Substitutions in a minibinder against a sigma-54-dependent Fis family transcriptional regulator

The site on this target, a sigma-54-dependent Fis family transcriptional regulator from a Spirochaetota bacterium, posed a problem of mixed chemistry. A binder had to cover a nonpolar patch spread over helices and loops while accommodating both acidic and basic side chains around it. All structures and outcomes described here were computed, and none was measured in an assay.

Target sequence: MKDILARILIVDDEDIVLKSCLRVLQKLDYEIDTAYSGQTALDNLEKKKYDIVVTDLMMPGMDGMQLLEEIKKRYPDVIVIIFTGYATVDTTRQALKAGAFDYIPKPFTPDELRNVIDNAVKSLKNKK

Starting binder sequence: MKYSKKELNRAYYFLEQLFKLFEKKYGKDRQSKELRKAFKRLKRLRRKGSKDFEKELEKFMDLIFDIFEEVEN

Predicted complex (target, then binder):
């Protein structure tokens, strides 16, 4: 049985982004699942407890803002982090106002991804 | 695994932007030369419409993250 620092769900409709995140985070003590859509992410959240959700905002169907709002409503203890791309400054600000913990640029370096996740994990351990 | 043409173009764009980010941060590093060669091959396979393009995309993703880890450590 392995000690897991956090359970993380990564949500993005781009497979290369999901694989990149797994590549960067795989050696750390996280349990990581992936989802290709906002609805699939909600299905996972109903079946399994996650500490952190990382989501793209621009997805077909249920977009990441809808996902963020639904998570904060139904799972208020879950930390939500957003991926941000070019020309998304306004949507990033909206997500932060809606309760997103932080953002990760796309594309991201390994350090950028790891540092934001590490900060979220530290935030979980400091809260009661 | 079979990706649509649009999915492959989106994946290529992601990796191209990641390559440009690496070049901006570490462009003078010796390992940047290896990565430039690999990206040039990937770009050529894309232009040709090669059936190897999807496989080489994934190899390039592994390579660029391996190199990032080495230069950042």
């Amino acid at each position: 049985m392995k000690d897991i620092l956090a359970r993380i769900l990564i949500v993005d409709d781009e497979d290369i982004v999901l694989k990149s995140c797994l590549r960067v985070l795989q050696k750390l003590d996280y349990e990581i699942d992936t989802a290709y859509s906002g609805q699939t992410a909600l299905d996972n959240l109903e079946k399994k407890k996650y500490d952190i959700v990382v989501t793209d905002l621009m997805m077909p169907g249920m977009d990441g803002m809808q996902l963020l709002e639904e998570i904060k409503k139904r799972y208020p203890d879950v930390i939500v982090i957003i991926f941000t791309g070019y020309a998304t400054v306004d949507t990033t600000r909206q997500a932060l106002k809606a309760g997103a913990f932080d953002y990760i640029p796309k594309p991201f370096t390994p350090d950028e991804l790891r540092n934001v996740i590490d900060n979220a994990v530290k935030s979980l351990k400091n809260k009661k | 695994m079979k990706y649509s043409k649009k999915e492959l173009n989106r994946a290529y764009y992601f990796l191209e932007q990641l390559f440009k980010l690496f070049e901006k941060k570490y462009g003078k590093d010796r390992q940047s030369k290896e990565l430039r060669k690999a990206f040039k091959r990937l770009k050529r396979l894309r232009r040709k419409g090669s059936k190897d393009f999807e496989k080489e995309l994934e190899k390039f993703m592994d390579l660029i993250f391996d190199i990032f880890e080495e230069v950042e450590n």

The 73-residue binder engaged the site mainly through helices 1 and 3. The nonpolar patch comprised target Ile16, Val17, Val24, Pro107, Phe108 and Pro110. Its charged border included Asp13, Glu14, Asp15, Lys19, Arg23, Asp111 and Arg114. Each step was made on, and compared with, the best design so far, termed the reference.

Step 1. A11F was predicted to impair binding severely. In binder helix 1, both alanine and phenylalanine lay against target Ile16, so the ring gained no new partner, while binder Lys25 lost contact with target Thr109. The space beside Ile16 was probably too tight for it. Ala11 was retained.

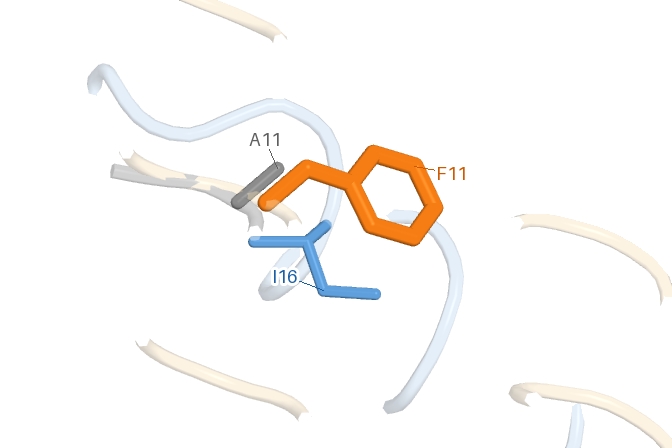
A11F beside target Ile16, with the old side chain in gray, the new one in orange and target residues in blue. These views use one predicted model apiece and draw its polar contacts as dashes; the text goes by what most predictions agree on, which may be fewer bonds.

Step 2. F14L caused a large decrease in predicted affinity. Binder Phe14, in helix 1, had reached target Ile16, Val17, Ser20, Pro107 and Phe108. The leucine variant could not be placed reliably, leaving its contacts unknown. A broad ring was presumably needed to span the target's helix and loop, and Phe14 stayed.

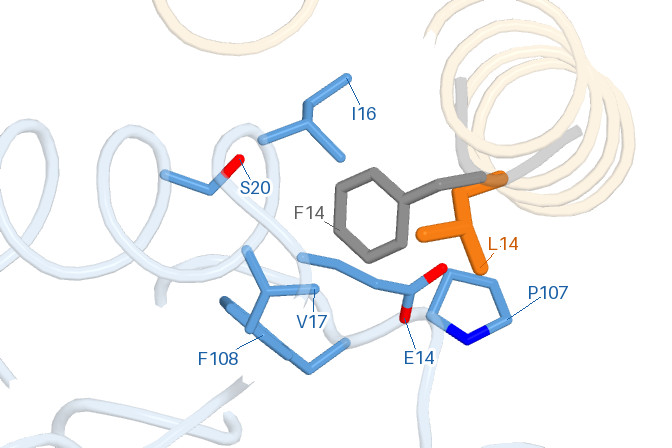
F14L with target Glu14, Ile16, Val17, Ser20, Pro107 and Phe108.

Step 3. The E58F variant was expected to be a stronger binder. In helix 3, Glu58 had formed a salt bridge with target Lys19, whereas phenylalanine rested against both Lys19 and Ile16. Elsewhere, binder Tyr3 lost its hydrogen bond to Lys19, and binder Glu72 gained contact with target Pro110 and a salt bridge to Arg114. Covering Ile16 and the lysine's hydrocarbon stem may have been worth more than an ion pair competing with water. This variant became the reference.

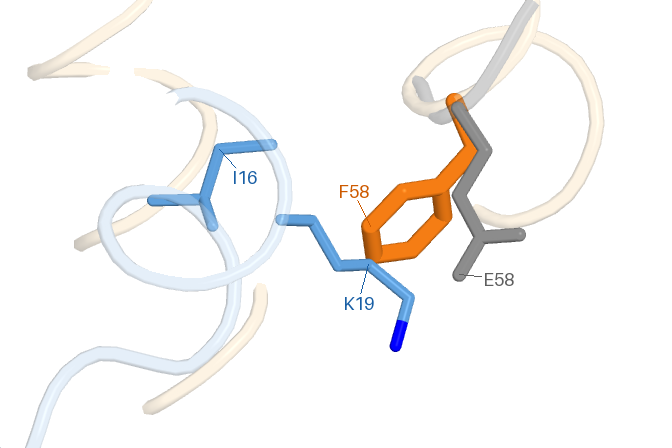
E58F with target Ile16 and Lys19.

Step 4. E69D was predicted to be neutral. The shorter acid in helix 3 preserved both the contact with target Pro110 and the salt bridge to Arg114, suggesting that either length could serve. Binder Glu72 lost its interactions with Pro110, Arg114 and the Asp111 backbone at no evident cost. The reference was unchanged.

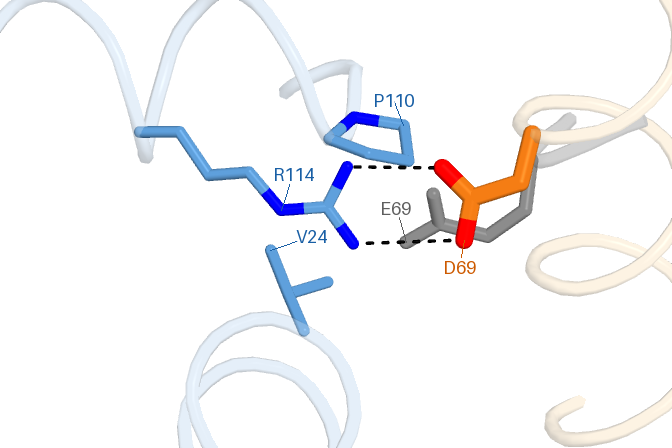
E69D with target Val24, Pro110 and Arg114.

Step 5. L15V left predicted affinity about the same. Leu15 in helix 1 had lain against target Ile16, which the shorter valine only grazed. Binder Leu21 gained contact with target Phe108 as Phe14 lost it, and binder Met61 reached target Ser20, so small rearrangements may have compensated. Leu15 was kept.

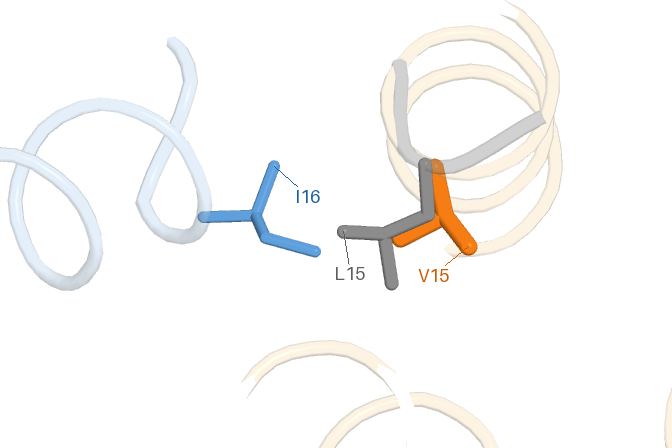
L15V beside target Ile16.

Step 6. The L18F variant underperformed by a wide margin in silico. Leu18 in helix 1 had contacted target Pro107. Phenylalanine reached Phe108 as well, but binder Phe14 lost contact with both, and a backbone hydrogen bond between binder Asp62 and target Arg23 disappeared. The rigid ring may have crowded its neighbor away from the loop. The substitution was discarded.

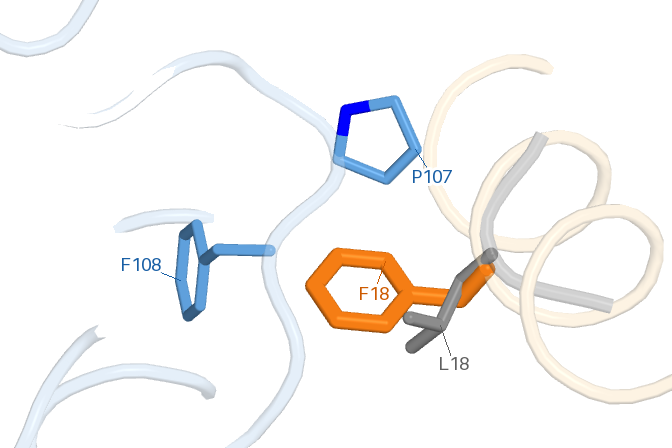
L18F with target Pro107 and Phe108.

Step 7. L18Q was predicted to improve binding. Glutamine kept leucine's contact with target Pro107 and added a hydrogen bond to the Phe108 backbone, while binder Leu21 gained contact with Phe108. Binder Phe14 lost Pro107, Phe65 lost target Arg23, and the Asp62 hydrogen bond again disappeared. A slim, flexible amide plausibly satisfied a backbone polar group that neither leucine nor phenylalanine could. The variant became the reference.

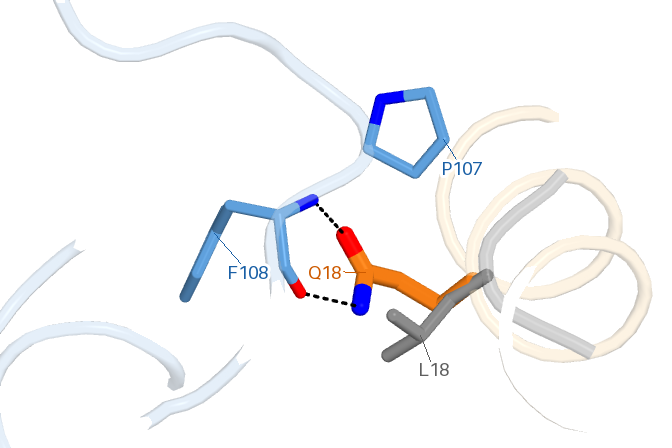
L18Q with target Pro107 and Phe108.

Step 8. M1S and K25L, introduced together, increased predicted affinity. Binder position 1, in the terminal loop, had no persistent target contact as either residue. In helix 1, Lys25 had rested on target Thr109, which leucine only brushed. Binder Met61 gained contact with target Ser20, and binder Lys2 came near the like-charged target Lys19. These contacts did not clearly explain the gain, and neither substitution was tested alone. Both were carried into the new reference.

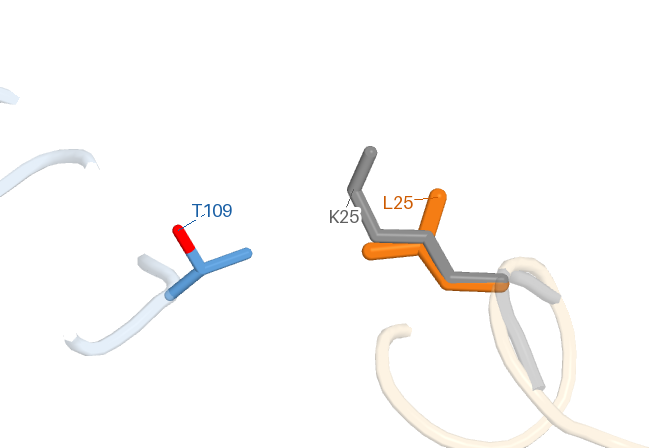
K25L beside target Thr109.

Step 9. A11I was predicted to be deleterious. Isoleucine met only target Ile16, as alanine had, while binder Tyr3 lost its packing against target Asp15 and Met61 lost Ser20. Together with step 1, this suggested that bulk at position 11 interfered with the close approach of helix 1. Alanine remained.

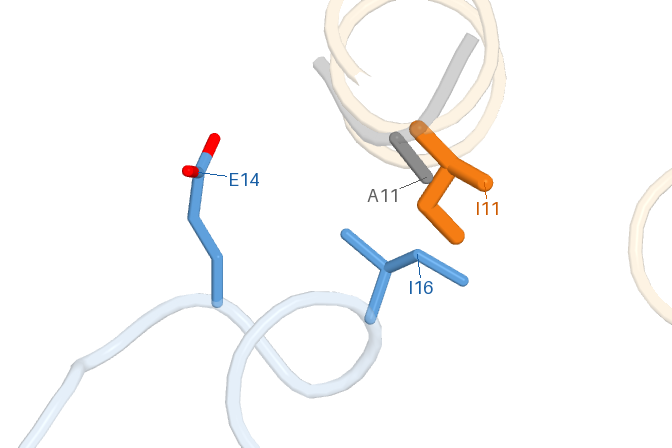
A11I with target Glu14 and Ile16.

Step 10. R10Q made little difference to predicted binding. Binder Arg10, in helix 1, had formed salt bridges with target Asp13 and Glu14. Glutamine formed neither and only skimmed Glu14. These peripheral ion pairs apparently contributed little net benefit, perhaps because water solvated the charges about as well. The reference stood.

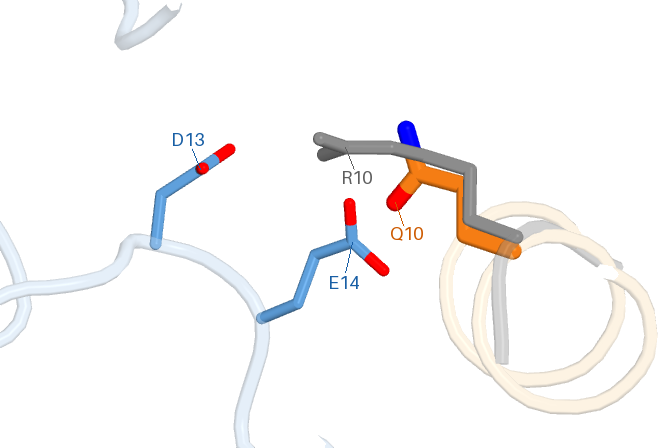
R10Q with target Asp13 and Glu14.

Step 11. The L57I variant performed much like the reference in silico. Leu57 in helix 3 had no lasting target contact, and isoleucine made only a glancing one with target Ile16, probably too marginal to matter. Binder Glu72 gained a hydrogen bond to target Thr109. The substitution was not adopted.

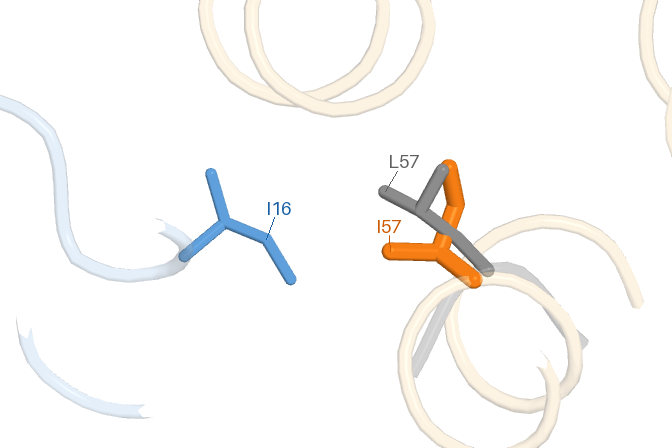
L57I near target Ile16.

Step 12. E69D, now made on the later reference, was again predicted to be neutral. Aspartate kept the salt bridge to target Arg114, but this time lost Pro110 and lay near the like-charged Asp111. Binder Glu72 gained a hydrogen bond to target Thr109. The retained ion pair may have sufficed, although no uncharged residue was tested here. Glu69 stayed.

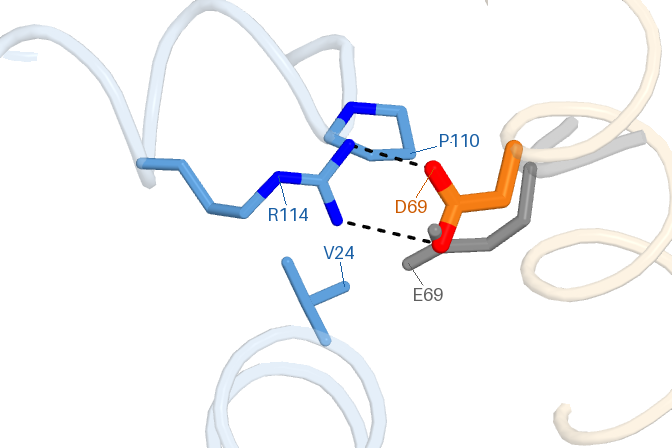
E69D with target Val24, Pro110 and Arg114.

Step 13. Q17S had no appreciable effect on predicted affinity. Glutamine and serine in helix 1 both touched target Pro107, so the longer side chain appeared unnecessary for this contact. The reference kept Gln17.

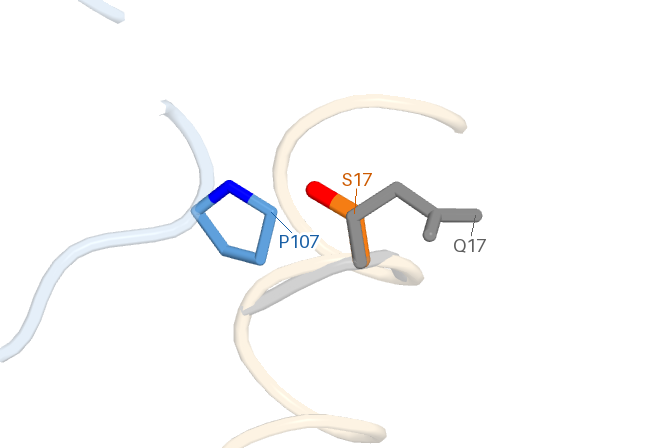
Q17S beside target Pro107.

Step 14. The L21Y variant was expected to bind about as well as the reference. In helix 1, tyrosine preserved leucine's contacts with target Pro107, Phe108 and Thr109, and also touched and hydrogen bonded to Glu112. Binder Asp62, Phe65 and Glu72 gained interactions with target Arg23, Pro110 and Thr109, respectively. The position evidently had room for a ring, but the contacts did not explain the absence of a gain. Leu21 was retained.

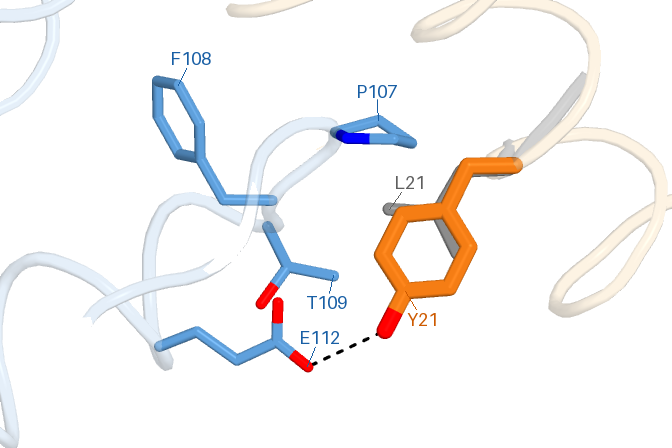
L21Y with target Pro107, Phe108, Thr109 and Glu112.

Step 15. K51P left predicted binding essentially unaltered. Neither residue made a sustained target contact from this binder loop, which apparently tolerated proline's restricted backbone. The substitution was not carried forward.

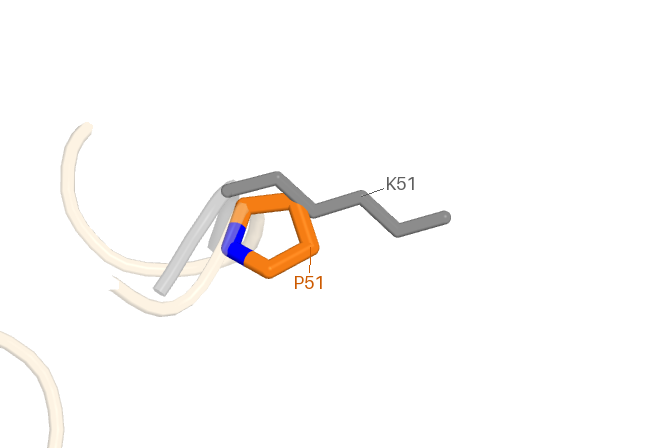
K51P, with no target residue close enough to be drawn.

Step 16. N9D and R10K were jointly predicted to be neutral. Position 9 in helix 1 had no stable target contact before or after. Lys10 kept arginine's salt bridge to target Asp13 and its packing against Glu14, but lost the salt bridge to Glu14. This agreed with the tolerance seen in step 10, and neither substitution was kept.

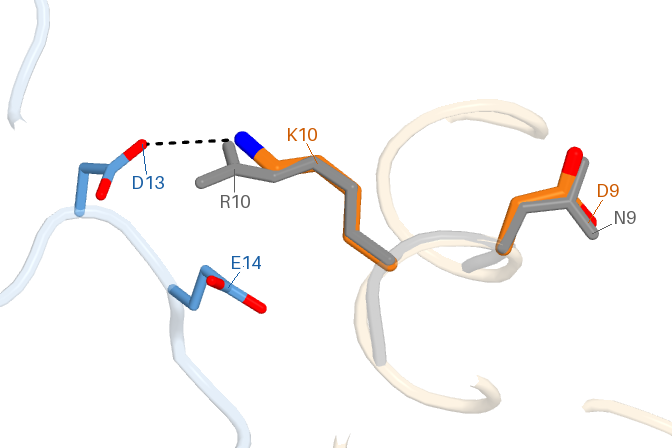
R10K and N9D with target Asp13 and Glu14.

Step 17. Combining R10Q and Q17S left predicted affinity close to that of the reference. Gln10 again gave up the salt bridges to target Asp13 and Glu14, while Ser17 maintained contact with Pro107. Binder Glu72 gained a hydrogen bond to target Thr109, and Met61 lost target Ser20. Two individually tolerated substitutions were thus tolerated together, and the reference was unchanged.

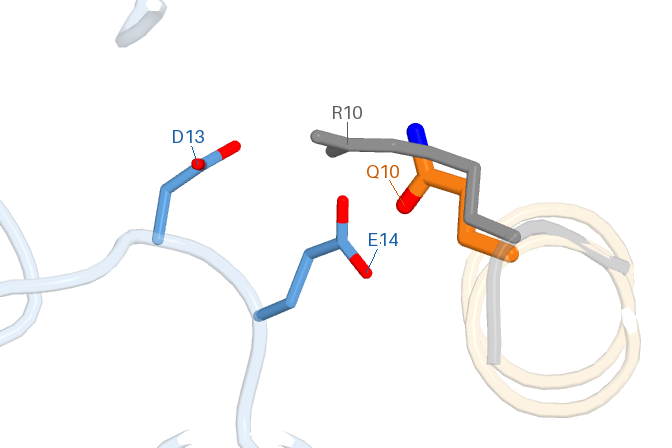
R10Q with target Asp13 and Glu14.

The best design overall was the reference established in step 8, carrying M1S, L18Q, K25L and E58F. Its interface was modelled with confidence, and it was expected to be a much stronger binder than the starting design.

Final binder sequence: SKYSKKELNRAYYFLEQQFKLFEKLYGKDRQSKELRKAFKRLKRLRRKGSKDFEKELFKFMDLIFDIFEEVEN

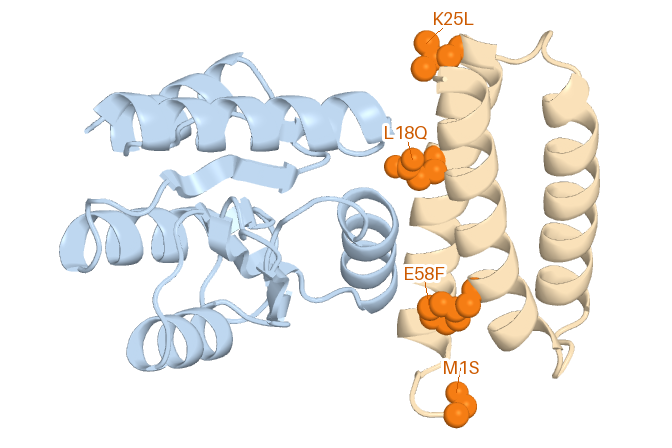
The final complex, with the target in pale blue, the binder in pale orange and side chains that differ from the start as orange spheres.

Overall, the predictions favored close nonpolar coverage with a well-placed polar group. The preferred binder had a small residue at position 11 against target Ile16, an aromatic ring at 14 spanning Ile16 to Phe108, glutamine at 18 bonded to the Phe108 backbone, and phenylalanine at 58 over Ile16 and Lys19. Binder Met61, Phe65 and Phe68 extended this coverage, and Asp62 and Asp66 paired with target Arg23, but none of these was varied. Either acid served at 69 opposite target Arg114, and positions 10, 15, 17, 21, 51 and 57 tolerated the alternatives tried. The predictions argued against bulk at 11, leucine at 14 and phenylalanine at 18, and against assuming that additional contacts or salt bridges would strengthen binding.